# Reading a toxin's helical face, one mutation at a time

The target is a RelE/ParE family toxin from Rhodobacterales, the toxin half of a type II toxin-antitoxin system. The site considered here poses a mixed chemical problem. Its helices present acids (E11, E25) and bases (R14, R21) around the broad ring of W17, while nearby strands and loops offer greasy side chains such as F83, F85, M89 and L100. A binder must cover the greasy parts without leaving the charges unsatisfied.

The binder is a nanobody, which reaches its target mainly through three loops, CDR1 to CDR3. Residues are numbered sequentially along each chain shown. Every structure and outcome below is computed, not measured: a plausible but unverified prediction from a structural model.

Target: MKVLLTATAEECLRAIWNHDRHYSETLADGFQRDIDRFMRDMIGDNPEIGHVWHAPRGIRRLIFRKRHNIFYVVRDGSAWILFIFDGRMDINQQIAEAGLDVETLIGRPDV

Starting binder: EVQLVESGGGLVQAGGSLRLSCAASGFTIRHYIMYWYRQAPGKEREWVAAIFSVGLTQYADSVKGRFTISRDNSKNTVYLQMNSLKPEDTAVYYCNVFIFLSSGGFANYWGQGTQVTVSS

Folding the sequences together gives this model.
């Protein structure tokens, strides 16, 4: 199955890269390649691999290297990566307060 | 040109509150992640909070539940509400943005900082 990044997920990856580069640009670049491969292989090969995190919205969670939570949905034959966050966050409350919805996040890939 | 100007720092007793502001010019904050960092004397600068373009927020463990980052896109301003302040929160607080350049590469912009001092 095709794995696609939302603009928000790309923003998350840039934030992780910016944090990691202060320690090593080589490690920061390596992390980006490693997590990209992980998402494509694990989610692309088995879209149901992530634990159901929010059933009404169909959001699944998959953890990379015991630390980074990957949140995604399956829509229209593709797996859409919504967010990538360090540790556990209250994503449900933030989604409601920010007025975010899944269809808006995946429907705005570029303007 | 990009400029970030912090304000709202000061002296406060432990348990008190302060609200920091970061006025941005030369770009629109709407399209970028905005950060707060702090640096205590003799320590390295540390990340405090981030607010994403879509309004999602992240916090360092040491400030979760006490600090709230927010922004007002119409004023091009980012805020840090600091509650239940501790002496450990004493630092210079910096606003930061990381901008990818159309020429390739990136630019990291910092404000001059605002001092926060929490007395015991």
């Amino acid at each position: 199955m095709k794995v696609l990044l939302t603009a928000t997920a790309e923003e998350c990856l840039r934030a992780i890269w910016n944090h990691d580069r202060h320690y090593s640009e080589t490690l920061a670049d390596g992390f980006q390649r490693d997590i990209d491969r992980f998402m494509r292989d694990m989610i692309g090969d088995n879209p149901e691999i992530g634990h159901v995190w929010h059933a009404p919205r169909g959001i699944r969670r998959l953890i990379f290297r015991k630390r980074h939570n990957i949140f995604y949905v399956v829509r229209d034959g593709s797996a859409w990566i919504l967010f990538i966050f360090d540790g556990r966050m209250d994503i449900n409350q933030q989604i409601a307060e920010a007025g975010l919805d899944v269809e808006t996040l995946i429907g705005r890939p570029d303007v | 040109e990009v400029q970030l100007v912090e304000s709202g720092g000061g002296l406060v007793q432990a348990g008190g509150s302060l609200r920091l502001s970061c006025a941005a010019s030369g770009f629109t904050i709407r399209h970028y992640i905005m950060y707060w960092y702090r640096q205590a004397p003799g320590k390295e600068r540390e990340w405090v909070a981030a607010i994403f373009s879509v309004g999602l927020t992240q916090y360092a463990d040491s400030v979760k539940g006490r600090f709230t980052i927010s922004r007002d896109n119409s004023k091009n301003t980012v805020y840090l509400q600091m509650n239940s302040l501790k002496p450990e929160d004493t630092a210079v607080y910096y606003c930061n943005v990381f901008i990818f350049l159309s020429s390739g590469g990136f630019a990291n912009y910092w404000g001059q900082g605002t001092q926060v001092t929490v007395s015991s």

The starting binder is the first reference. The model gives it no dependable placement on the target, so its contacts cannot be read. Each step makes one mutation in the current reference, and a mutation is carried forward only if the result ranks higher.

## 1. L56Y

Q: Binder residue L56 lies in CDR2. Mutation L56Y replaces a greasy, flexible side chain with a larger aromatic one bearing a hydroxyl. How does it compare with the starting binder?

A: L56Y is inferior by the score, so L56 stays. Neither version has a trustworthy placement, and no contact explains the drop. Bulk at this position may be unwelcome, but that is only a guess.

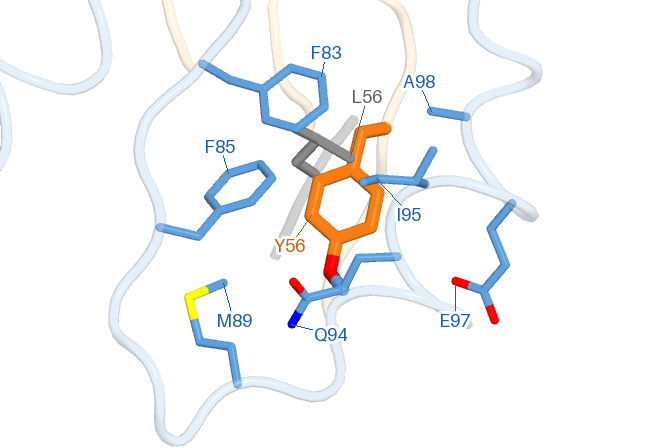
L56Y close-up, with the old side chain gray, the new one orange and target residues, including F83, F85, M89 and Q94, blue. Only one of the repeated predictions is pictured each time, with dashes for its possible hydrogen bonds; the text goes by what most predictions agree on, which may be fewer bonds.

## 2. N108R

Q: N108 sits late in CDR3. N108R exchanges a neutral polar side chain for a long, positively charged one. What happens against the same reference?

A: The mutant is a poorer predicted binder, and N108 is kept. Arginine could in principle pair with a target acid, but the model settles on no reliable pose in which to check this. The cause stays open.

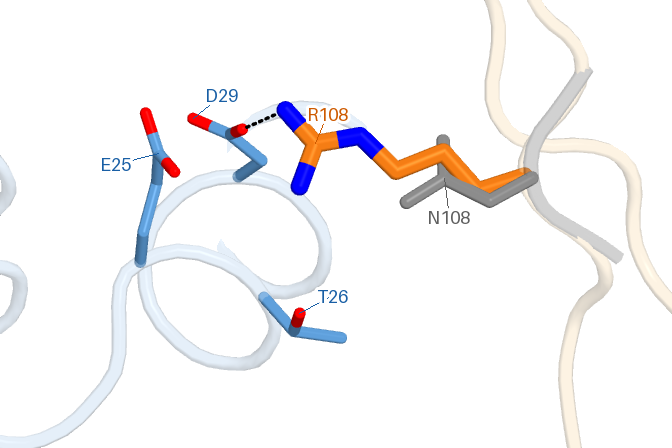
N108R close-up, with the old binder laid onto the new pose and target residues E25, T26 and D29 drawn.

## 3. Q58L

Q: Q58 is at the far end of CDR2. Q58L keeps a similar length but trades a polar amide for a purely greasy end. Does the starting binder gain or lose?

A: Predicted binding is reduced, and Q58 remains. Without a confident pose before or after, the loss cannot be tied to any target residue. It does show that added greasiness is not automatically rewarded.

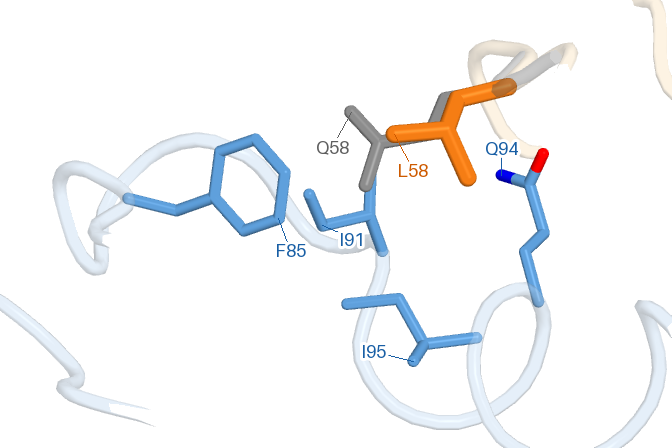
Q58L close-up, with the old binder laid onto the new pose and target residues F85, I91, Q94 and I95 drawn.

## 4. S53F

Q: S53, in the middle of CDR2, is small and carries a hydroxyl. S53F puts a large greasy ring there. How does the mutant rank?

A: It underperforms the reference in silico, so S53 stays. The contacts are undefined in both versions. One inference is that this position tolerates neither the extra size nor the loss of polarity, though this step cannot separate the two.

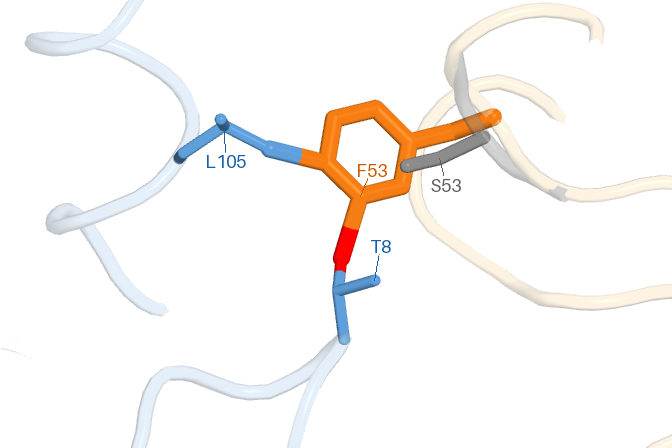
S53F close-up, with the old binder laid onto the new pose and target residues T8 and L105 drawn.

## 5. S53Y

Q: S53Y also brings in a large ring, but this one has a hydroxyl. Does that change the result against the starting binder?

A: Computed binding goes down here too, and S53 is retained. Since a ring with a hydroxyl also loses ground, size is a reasonable suspect. With no reliable pose, it remains a suspicion.

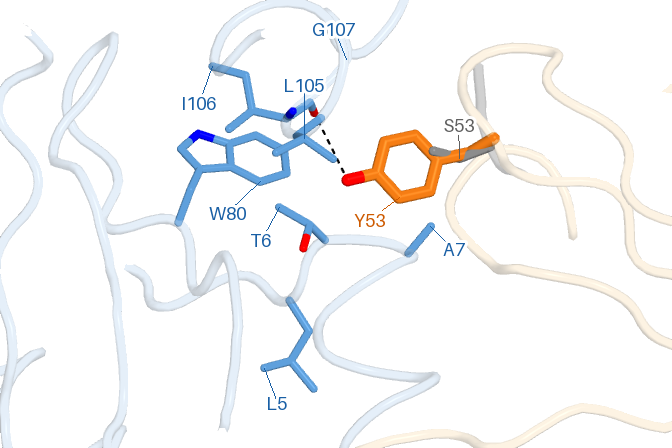
S53Y close-up, with the old binder laid onto the new pose and target residues including L5, T6, T8's neighbor A7 and W80 drawn.

## 6. T57I

Q: T57 is a CDR2 residue with a small side chain, part greasy and part polar. T57I removes the hydroxyl and adds greasy bulk. What is the effect?

A: T57I is inferior by the score, and the reference is unchanged. The model shows no dependable contact for either residue. Losing the hydroxyl may matter, but nothing seen here proves it.

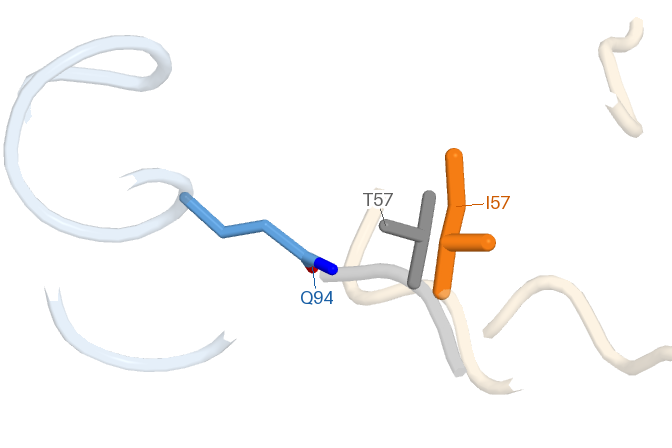
T57I close-up, with target residue Q94 drawn.

## 7. Y35V

Q: Y35 belongs to CDR1. Y35V removes both an aromatic ring and a hydroxyl, leaving a short greasy side chain. How does the starting binder fare with it?

A: It becomes a poorer predicted binder, so Y35 stays. Valine offers less surface and no hydrogen bonding from its side chain, which may be the cost. The uncertain poses cannot confirm that.

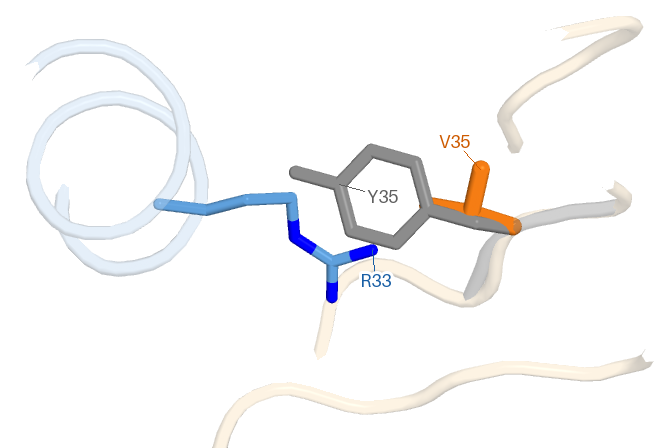
Y35V close-up, with the old binder laid onto the new pose and target residue R33 drawn.

## 8. I33W

Q: I33, also in CDR1, is a medium-sized greasy residue. I33W keeps the greasy character but adds a much larger double ring. Is the reference matched?

A: No: predicted binding is reduced, and I33 is kept. Tryptophan can cover more surface but needs more room, so crowding is possible. The contacts, unresolved in both versions, do not settle it.

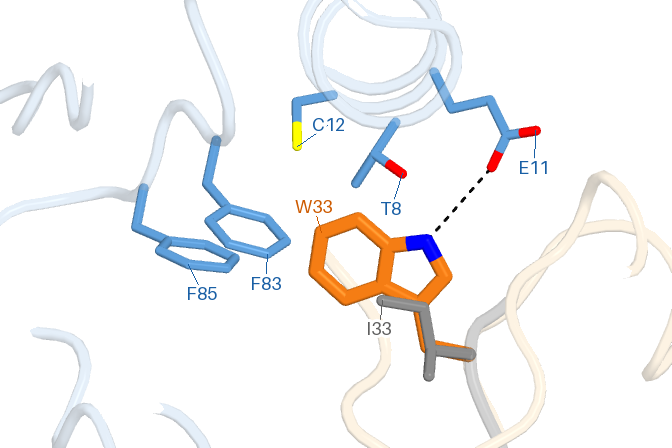
I33W close-up, with the old binder laid onto the new pose and target residues T8, E11, C12, F83 and F85 drawn.

## 9. F52T

Q: F52 is an aromatic residue early in CDR2. F52T substitutes a small, partly polar side chain. What does the model predict?

A: F52T underperforms the starting binder in silico, and F52 remains. Losing a large greasy surface is the plain chemical change and a likely cause. No confident pose shows which target residues would miss it.

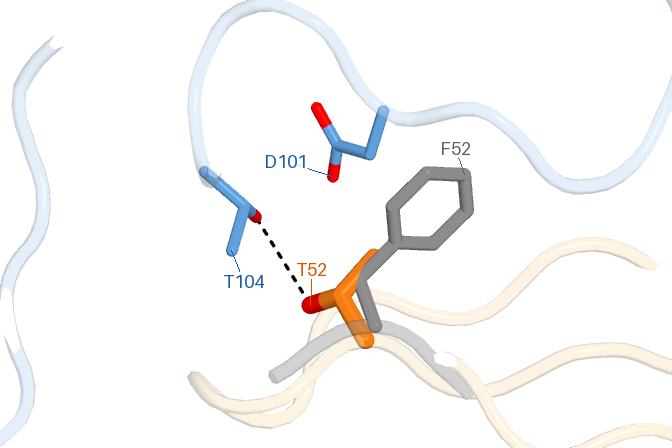
F52T close-up, with the old binder laid onto the new pose and target residues D101 and T104 drawn.

## 10. F100E

Q: F100 lies in CDR3. F100E turns a greasy ring into a negatively charged side chain, on a target that has several arginines. Does the charge pay?

A: Predicted binding is essentially unchanged, so F100E is not adopted. E100 makes no lasting contact with the target, and the old F100 has no reliable pose for comparison. Any attraction to arginine is not evident.

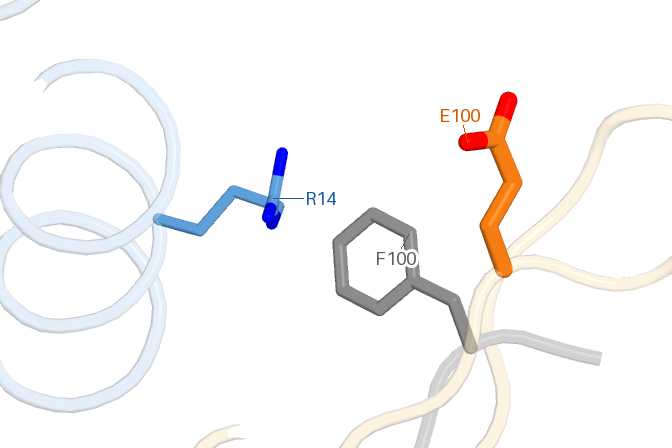
F100E close-up, with target residue R14 drawn.

## 11. F52H

Q: F52H returns to CDR2 with a ring that is smaller and more polar than phenylalanine's. Can it stand in for F52 in the starting binder?

A: It is inferior by the score, and F52 stays. Both polar replacements tried here lose, which suggests that this position favors a greasy ring. The contacts themselves remain unreadable.

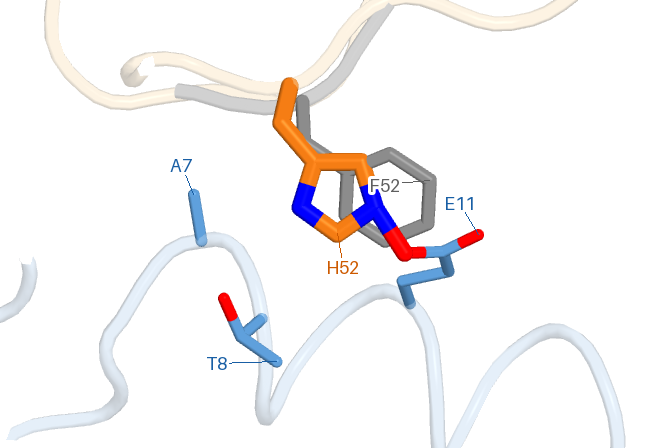
F52H close-up, with the old binder laid onto the new pose and target residues A7, T8 and E11 drawn.

## 12. F106A

Q: F106 sits in the later part of CDR3. F106A cuts the ring away and leaves a single methyl group. How much does that matter?

A: Computed binding stays about level, and F106 is retained. The starting binder has no dependable pose, so its ring may not have been contributing much to lose. That is an inference, not an observed contact.

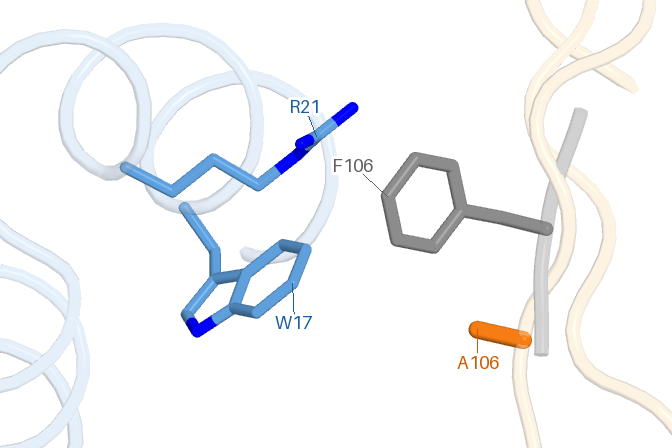
F106A close-up, with target residues W17 and R21 drawn.

## 13. F106Y

Q: F106Y keeps the ring and adds one hydroxyl. What does that small change do to the starting binder?

A: It is far superior by the score and becomes the new reference. F106 had no reliable placement; Y106 now lies against target residues W17 and R21 and hydrogen-bonds to E25. The likely advantage is a side chain that is both aromatic and polar, suited to a patch that mixes a ring with charges.

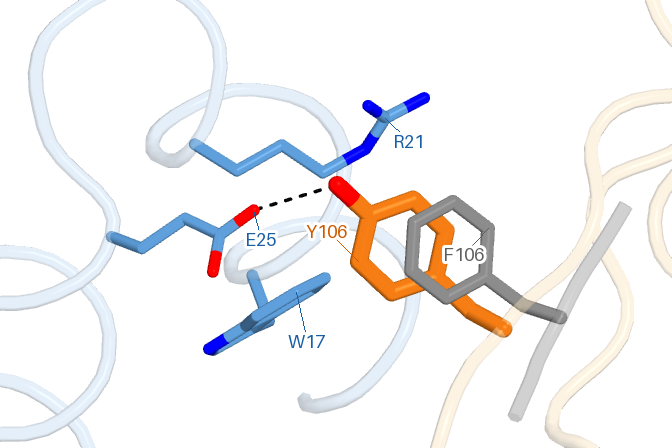
F106Y close-up, with target residues W17, R21 and E25 drawn.

## 14. F100S

Q: In the new reference, which carries Y106, binder residue F100 rests against target residues R14 and W17. F100S leaves a small polar side chain. What follows?

A: The mutant is a far poorer predicted binder, so F100 stays. The confident pose disappears, and the contacts with R14 and W17 go with it. Serine probably has too little surface to replace the ring.

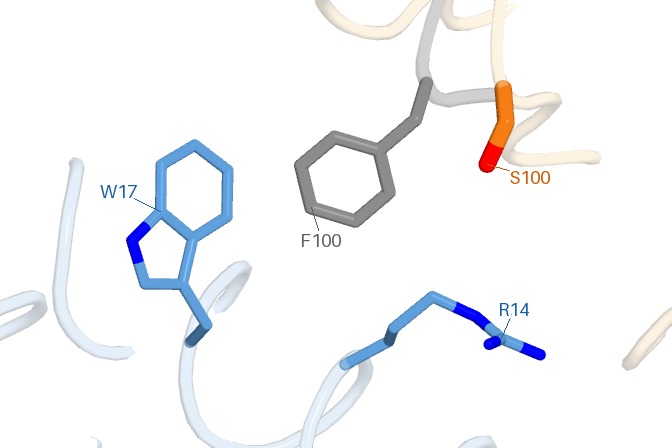
F100S close-up, with target residues R14 and W17 drawn.

## 15. V54F

Q: V54, near the tip of CDR2, touches only L100 of the target. V54F enlarges the greasy side chain into an aromatic ring. Does the Y106 reference benefit?

A: V54F outperforms it in silico and is carried forward. F54 keeps L100 and adds T8, E11 and F83, while neighboring L56 gives up its own contact with L100. The larger greasy surface plausibly outweighs that loss.

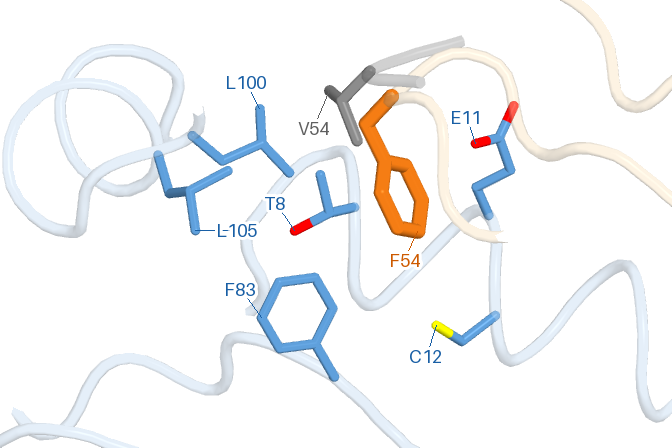
V54F close-up, with target residues T8, E11, C12, F83, L100 and L105 drawn.

## 16. Y32L

Q: The reference now carries Y106 and F54. In CDR1, Y32 only grazes target residue E11. Y32L swaps its ring and hydroxyl for a smaller greasy side chain. What changes?

A: Predicted binding is unchanged to within a small margin, and Y32 is kept. L32 touches E11 just as lightly. A side chain at the edge of the contact probably has little to win or lose.

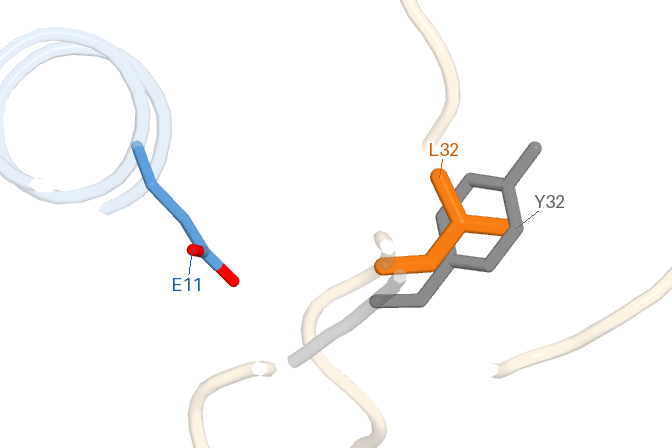
Y32L close-up, with target residue E11 drawn.

## 17. S53V

Q: In the same reference, S53 hydrogen-bonds to E11 through both its backbone and its side chain. S53V is only slightly larger but has no hydroxyl. Can valine serve?

A: Computed binding goes down sharply, and S53 remains. The reliable pose is lost, along with both hydrogen bonds. Valine's side chain cannot form the one serine made to acidic E11, a likely part of the cost.

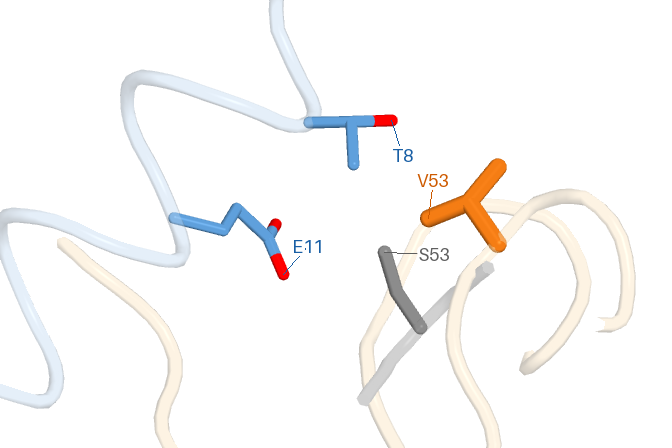
S53V close-up, with target residues T8 and E11 drawn.

## 18. L56I

Q: L56 now lies against target residues F85, M89 and Q94. L56I keeps the size and greasiness but moves the branch closer to the backbone. How does it compare with the Y106 and F54 reference?

A: L56I is a better predicted binder and becomes the reference. I56 keeps F85 and Q94, gains F83 and gives up M89. The altered shape may suit the strand phenylalanines better, though one contact traded for another does not fully explain the gain.

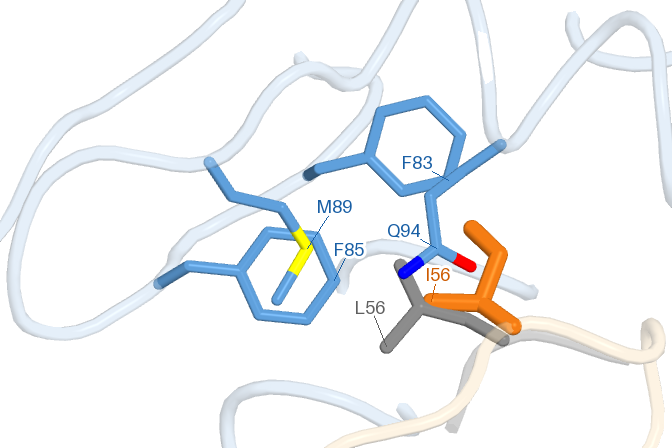
L56I close-up, with target residues F83, F85, M89 and Q94 drawn.

## The final design

The overall best design carries F106Y, V54F and L56I. It ranks far above the starting binder, and its predicted interface is confident.

Final binder: EVQLVESGGGLVQAGGSLRLSCAASGFTIRHYIMYWYRQAPGKEREWVAAIFSFGITQYADSVKGRFTISRDNSKNTVYLQMNSLKPEDTAVYYCNVFIFLSSGGYANYWGQGTQVTVSS

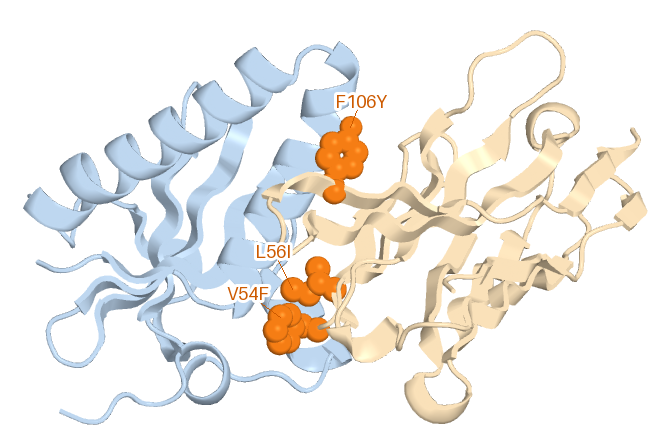
The whole final complex, with the target pale blue, the binder pale orange and the side chains that differ from the start shown as orange spheres.

## What this target wants from a binder

The predictions favor aromatic CDR3 side chains over the helix around W17. F98 and F100 both lie on W17, and F98 also reaches N18 and R21. F98 was never varied. F100 lost heavily as serine once a confident pose existed; the near-neutral glutamate result came before that and says less. Position 106 favors tyrosine, which combines a ring against W17 and R21 with hydrogen bonds to R21 and E25.

In CDR2, the predictions favor greasy side chains at 52, 54 and 56. F52 covers E11, C12, A15 and F85, and both polar replacements ranked lower. F54 spans T8, E11 and L100. At 56, isoleucine beat leucine, whereas tyrosine lost in the starting binder.

Between them, position 53 calls for something small with a hydroxyl: serine bonds to E11, and phenylalanine, tyrosine and valine all ranked lower. T57 holds Q94 through its backbone, so its side chain's role is unclear. Q58 lies on F85 and M89, and leucine did not improve on it.

In CDR1, I33 rests on E11 and A15, and Y35 hydrogen-bonds to N18; the one replacement tried at each ranked lower. Y32 matters little.

What to avoid, then, is bulk at 53, lost aromatic surface at 52 and 100, and the assumption that more grease always helps. Lessons drawn from the starting binder alone deserve extra caution, because its pose was never certain.